Designing a minibinder against bacterial single-stranded DNA-binding protein

The target is single-stranded DNA-binding protein from Pseudomonadota, which coats exposed DNA strands during replication and repair. Its sequence is: MASINTFTIVGNVTKDVELRYTPSGTPSVTFTVAVDNVYFDRDGKKHEETDFIPVTTYGKQAENDAKFLKKGSTVAVMGRIRSWYKQAERKGGFNFEAERVQYLGRPSGNRAGGDAGQQQQGPGNAEHDDWMRDYDSTEQAGQGRR

The site combines strands bearing hydrophobic and polar side chains with nearby loops and short helices. The starting design, a 94-residue minibinder, faces it mainly with a sheet and a helix. Its sequence is: GEITSVEMRYKQGPPDRDYSKLAMKLYDENGKEYLVMLEQDGDRMKLVYKDDDEVIEYDGIMSDEQKEAAYQQMNKLMDTADLDAWKAYLRSLN

The predicted pose of the binder on its target:
């Protein structure tokens, strides 16, 4: 059975990374990628949003990430999503486990507009935000009936 | 039909708010769309399945154990694409 659990993102690392180790001794790094979503509505008006995607890598990839990633680094990440819930903290969320990280550039001295442009994910369209908005709990409230 | 592509949107709340949301739009080989979603805001959980024919929702208060189970069911859905299992789970909540 084919899995639908895959993601691909391009964006910028939001802070320096720290190498850690799992209880079994496997290297691990967690870093956050800022992903800008830019789309143009039907009237040509530009809309911008930033998503912050927590990415975790393991093993040799994590060791490389700790060596090469800095705040502001541009990366492309492909992997899978895992949801989690921590009862002690009453918090849930989603972790993005990378299977591949491609280093696309470093922030220092490189002010090339190309790096910034790579954060624009495909042609934006209003349908992207419209379907997401249909399930926003704060905006799903219709009028009380009468 | 066999799922051939997926779009997703993810949001996480600030550190002092228990908020998270993952929504996925799935397309099968015939172009049929399916929407699934999990949203947590504190103890309130909203879970959705939608296609052209039906909408199945849960929107209510969950215990910690129920919230953990909901996140585990989303993992299962993502790993298997078993939309019927997701629908059955949502129906079991109400």
């Amino acid at each position: 059975m084919a899995s639908i659990n895959t993601f691909t993102i391009v964006g910028n690392v939001t802070k320096d990374v720290e190498l850690r180790y799992t209880p079994s001794g496997t290297p691990s790094v967690t870093f956050t990628v800022a992903v800008d979503n830019v789309y143009f509505d039907r009237d040509g008006k530009k809309h911008e949003e930033t998503d912050f995607i927590p990415v975790t890598t393991y093993g040799k990839q994590a060791e490389n990430d700790a060596k090469f990633l800095k705040k502001g680094s541009t990366v492309a990440v492909m992997g899978r999503i895992r949801s989690w819930y921590k009862q002690a903290e009453r918090k849930g969320g989603f972790n993005f486990e990378a299977e591949r990280v491609q280093y696309l550039g470093r922030p220092s001295g490189n002010r090339a507009g190309g790096d910034a442009g790579q954060q624009q994910q495909g042609p934006g369209n209003a349908e992207h935000d419209d379907w997401m908005r249909d399930y926003d709990s704060t905006e799903q409230a219709g009028q009380g009936r009468r | 039909g066999e799922i051939t592509s997926v779009e997703m949107r993810y949001k996480q709340g600030p550190p002092d708010r228990d908020y998270s949301k993952l929504a996925m739009k799935l397309y099968d080989e015939n172009g049929k769309e399916y929407l699934v979603m999990l949203e947590q805001d504190g103890d309130r959980m909203k879970l959705v399945y939608k296609d052209d024919d039906e909408v199945i929702e849960y929107d209510g208060i969950m215990s910690d154990e129920q919230k953990e189970a909901a996140y585990q069911q989303m993992n299962k859905l993502m790993d298997t694409a078993d939309l019927d299992a997701w629908k059955a789970y949502l129906r079991s909540l109400n």

All structures and effects described here are computed predictions about the interface, not measurements. Each trial makes one substitution in the incumbent, the best design so far.

Trial 1. M78S is predicted to be strongly deleterious. The methionine, on the binder's helix, rests against target N5 and I81 while its backbone hydrogen-bonds to target S3, I4 and N5. Serine yields no reliable model of the complex, perhaps because it is too small and polar to fill the space.

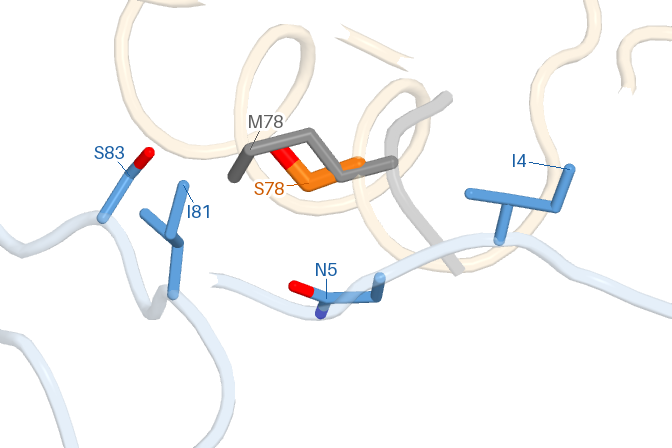
M78S is shown with target I4, N5, I81 and S83, the old side chain in gray, the new in orange and the target residues in blue. Dashes in these pictures mark polar contacts in a single prediction; the text goes by what most predictions agree on, which may be fewer bonds.

Trial 2. With L35K, computed binding goes down. Like leucine, lysine on the binder's third strand lies against target W131 and Y135, and it adds a salt bridge to target D134. Contacts made by binder M8, K11 and M78 are lost, however. This aromatic patch seems to prefer an uncharged partner.

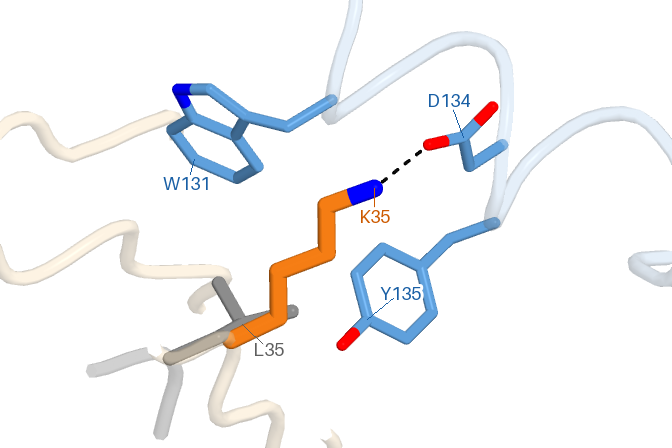
L35K is shown with target W131, D134 and Y135.

Trial 3. M78L is predicted to be neutral, so the incumbent stays. Leucine keeps the packing against target N5 and I81 but not the backbone hydrogen bonds. Set beside serine, this suggests that hydrophobic bulk matters more here than those bonds do.

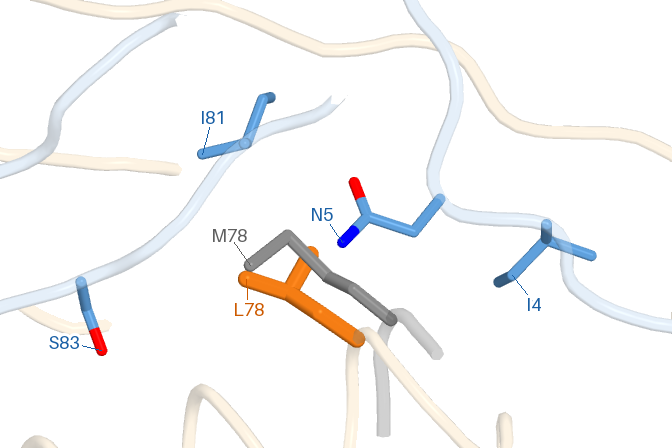
M78L appears beside target I4, N5, I81 and S83.

Trial 4. The predicted effect of Y71I is strongly negative. From the binder's helix, tyrosine spreads across target S83, W84, Y85, G92, G93 and F94. With isoleucine the binder cannot be placed with confidence, and a short, branched side chain is probably a poor stand-in for that broad ring.

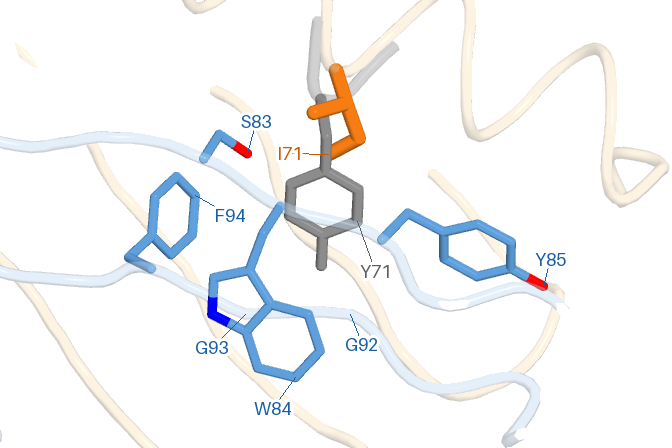
Y71I is drawn among target S83 to Y85 and G92 to F94.

Trial 5. L22I is predicted to diminish binding. Both isomers touch target F94 from the binder's second strand, but binder M8 loses target F96, and binder R9 loses its salt bridges to target E49 and D51. Branching nearer the backbone may shift how the sheet sits.

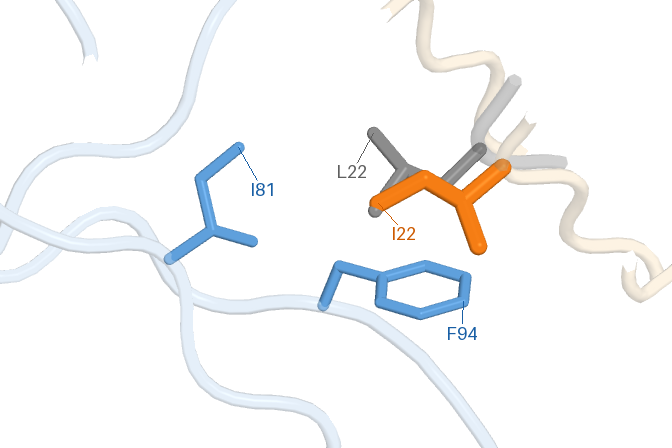
L22I is shown with target I81 and F94.

Trial 6. Computed binding falls sharply with D79L. The aspartate, on the binder's helix, hydrogen-bonds to target N5 and pairs with target R80. Leucine can do neither, which may be why no dependable bound structure emerges.

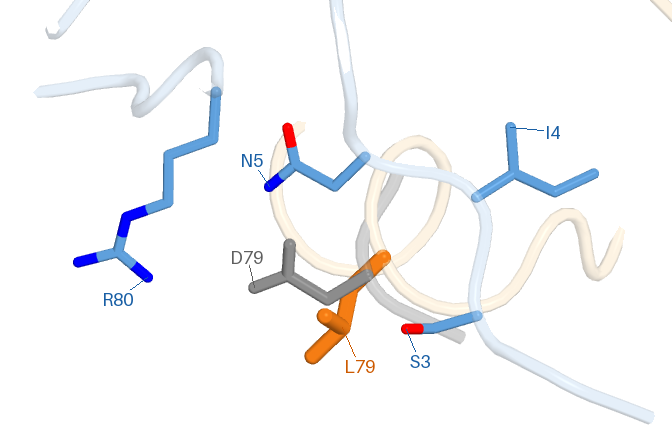
D79L appears with target S3, I4, N5 and R80.

Trial 7. Q40W is predicted to be deleterious. Glutamine on the binder's third strand hydrogen-bonds to the backbone of target G92. Tryptophan leaves the binder's placement uncertain, possibly because its rigid ring cannot sit where the slender amide does.

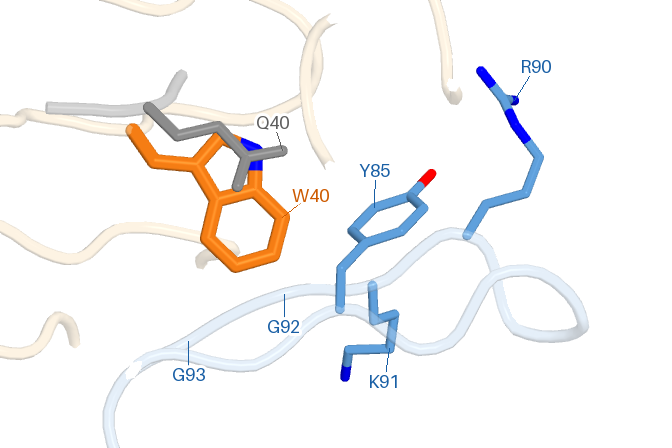
Q40W is drawn beside target Y85 and R90 to G93.

Trial 8. M8F is predicted to boost binding, and the variant becomes the incumbent. Methionine on the binder's first strand touches target F7, I81 and F96; phenylalanine keeps both aromatic partners and trades I81 for I9. A ring plausibly fits this hydrophobic patch well. Elsewhere, binder K21 gains a salt bridge to target D136, while binder M78 loses backbone bonds to target S3 and I4.

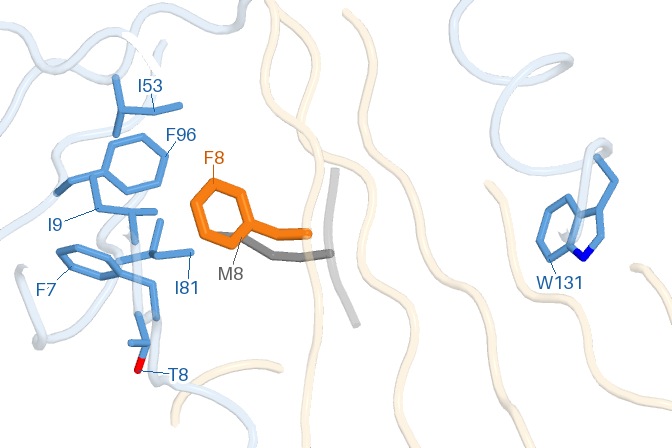
M8F is shown amid target residues including F7, I9, I81 and F96.

Trial 9. F8W sends computed binding far down. Where phenylalanine nestles against target F7, I9 and F96, tryptophan gives no trustworthy complex. The patch appears to have a size limit.

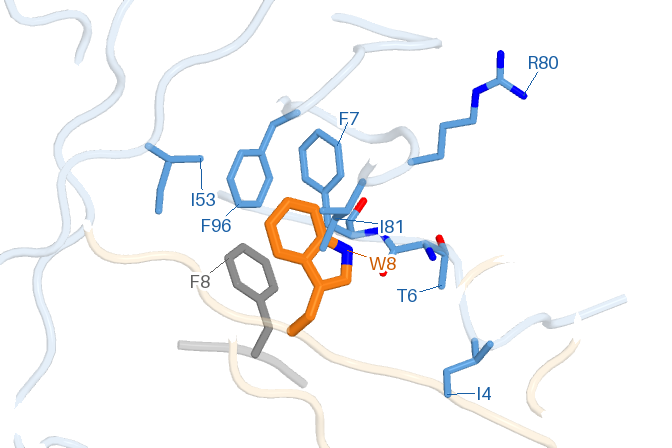
F8W is laid onto the earlier design's pose, near target F7, I53, I81 and F96.

Trial 10. The predicted effect of E68K is negative. Glutamate on the binder's helix touches target Y85 and Q87 and hydrogen-bonds to the latter. Lysine retains only Y85, and binder R9 loses its salt bridge to target D51. A hydrogen-bond acceptor may suit this spot better.

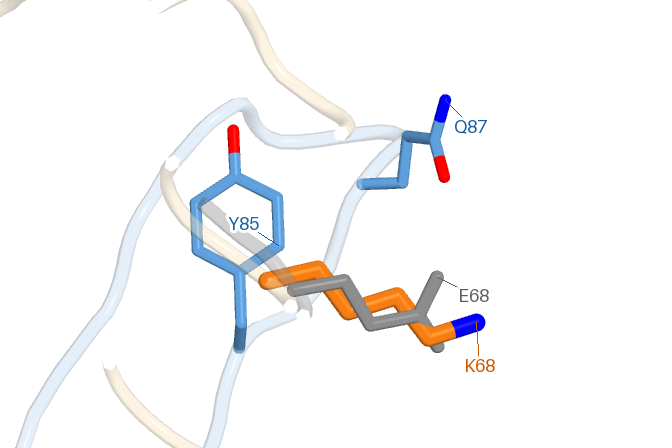
E68K appears with target Y85 and Q87.

Trial 11. Y10I is predicted to diminish binding greatly. Tyrosine on the binder's first strand meets target I53, P54, F94 and F96. Isoleucine keeps the phenylalanines and reaches target I81, but gives up I53 and P54, while binder F8 loses target F7 and F96. New hydrogen bonds from binder Q12 and P15 do not compensate, suggesting that the ring helps seat the whole strand.

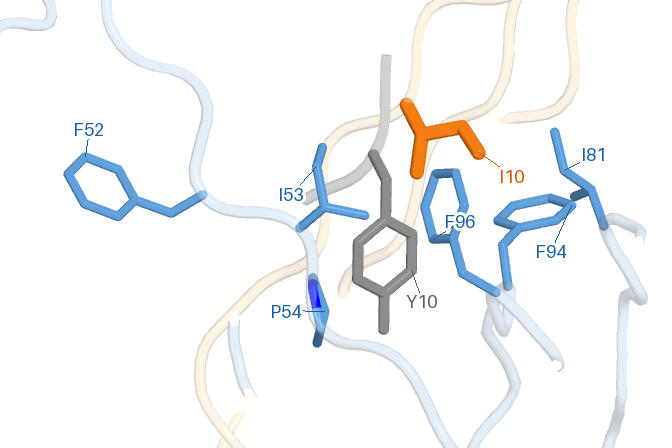
Y10I is drawn with target F52, I53, P54, I81, F94 and F96.

Trial 12. Q40K is predicted to be strongly deleterious. Glutamine bonds to the backbone of target G92, whereas lysine produces no reliable arrangement of the two chains. Repulsion from target R90 and K91 may contribute, and together with tryptophan the result points to a preference for a slim, neutral, polar side chain.

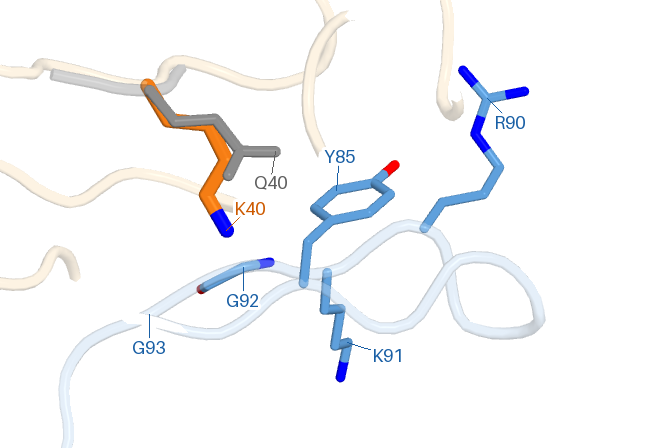
Q40K is laid onto the earlier design's pose, beside target Y85 and R90 to G93.

Trial 13. Computed binding drops with Y19H. Neither residue, on the binder's second strand, touches the target consistently, so the contacts do not explain the loss.

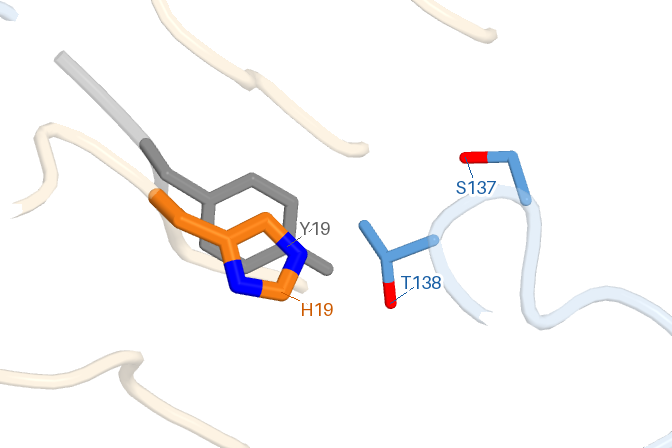
Y19H is shown with target S137 and T138.

Trial 14. V6T leaves computed binding about unchanged and is not kept. Valine on the binder's first strand leans on target I4, while the similarly shaped threonine only grazes target I4 and T6. This contact seems to contribute little.

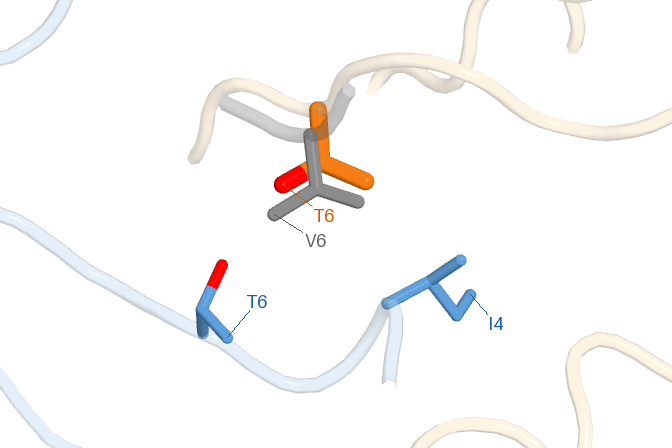
V6T appears beside target I4 and T6.

Trial 15. E39F has a negative predicted effect. In this background, neither side chain on the binder's third strand makes a lasting target contact. Binder F8 does lose target F7 and F96, so the cost may be indirect.

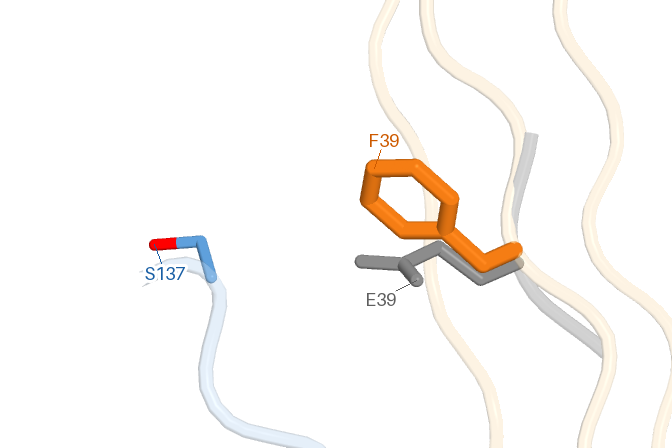
E39F is drawn with target S137.

Trial 16. With K67M, computed binding goes up, and the substitution joins M8F in the incumbent. Lysine on the binder's helix touches and hydrogen-bonds to target Y85, but holds its positive charge near target R90. Methionine gives up the bond and packs against both residues, probably relieving repulsion. Binder Q40 and M62 also gain hydrogen bonds to target R90, and binder M74 reaches target F94, although binder Y71 loses target W84.

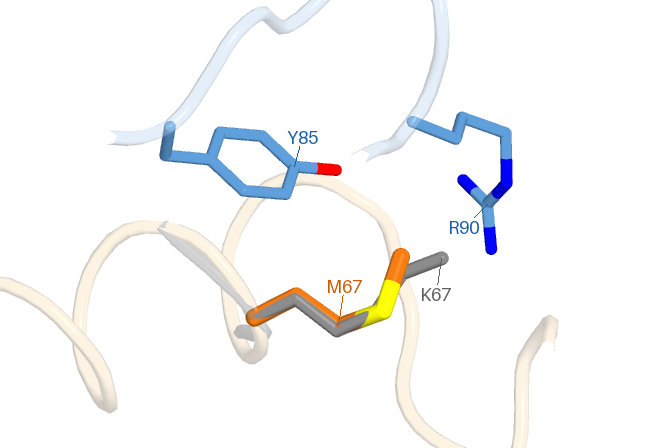
K67M is shown with target Y85 and R90.

Trial 17. N75Q is predicted to be beneficial and is carried forward. Both amides, on the binder's helix, hydrogen-bond to the backbone and side chain of target S83, and glutamine no longer packs against it. The extra length may allow better bond geometry, but the contacts alone do not account for the gain.

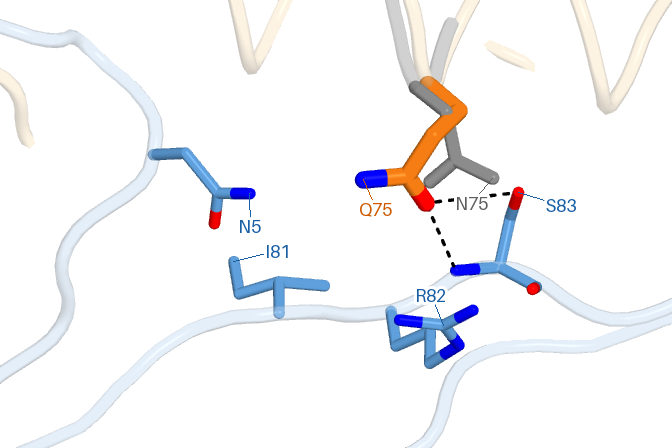
N75Q appears with target N5, I81, R82 and S83.

Trial 18. L77V lowers computed binding. Leucine on the binder's helix reaches target I4, which the shorter valine fails to hold. Binder F8 also exchanges target F7, I9 and F96 for I81. New polar contacts with target H128 and D129 apparently cannot replace that packing.

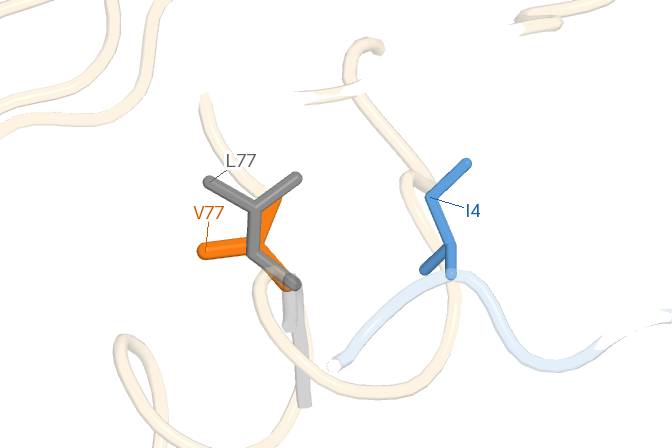
L77V is drawn beside target I4.

Trial 19. The reversion F8M is predicted to be neutral, so phenylalanine stays. Methionine keeps target F96 but loses target F7 and I9, and the contacts do not explain why this costs so little. The ring's advantage in trial 8 may depend on the rest of the interface, which has since changed.

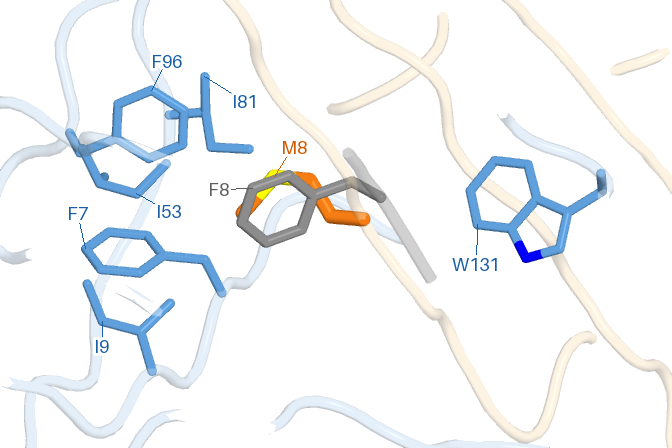
F8M is shown among target F7, I9, I53, I81, F96 and W131.

The best design overall is M8F/K67M/N75Q, with a confidently modelled interface and far better predicted binding than the start. Its sequence is: GEITSVEFRYKQGPPDRDYSKLAMKLYDENGKEYLVMLEQDGDRMKLVYKDDDEVIEYDGIMSDEQMEAAYQQMQKLMDTADLDAWKAYLRSLN

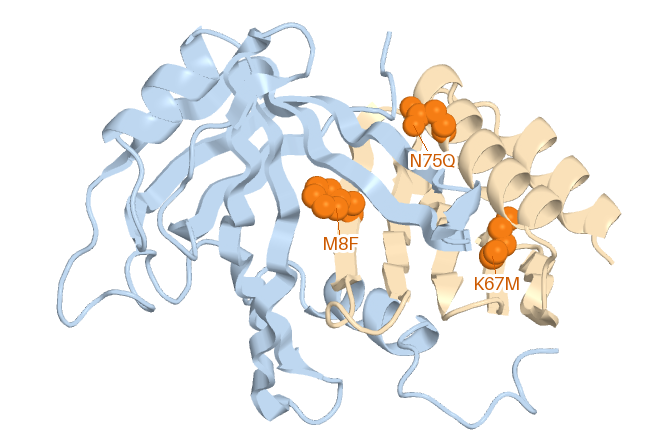
The whole final complex is shown with the target in pale blue, the binder in pale orange and the side chains that differ from the start as orange spheres.

Against this target, the predictions favor an aromatic core: binder Y10 against target I53, P54, F94 and F96, and binder Y71 across target S83, Y85 and G92 to F94. Hydrophobic side chains of suitable size surround it. In the binder these are phenylalanine or methionine at 8, methionine or leucine at 78, and leucine at 22, 35 and 77, the last three facing target F94, the W131 and Y135 pair, and I4 respectively.

Around that core, the predictions favor specific polar partners: binder Q40 for the target backbone at R90 and G92, binder E68 for target Q87, binder Q75 for target S83, and binder D79 for target N5. Uncharged methionine is preferred at binder position 67, beside target Y85 and R90. They disfavor lysine at binder positions 35, 40, 67 and 68, tryptophan at 8 or 40, smaller side chains in place of the core tyrosines, serine at 78 or valine at 77, and swapping a hydrogen-bonding residue such as binder D79 for leucine.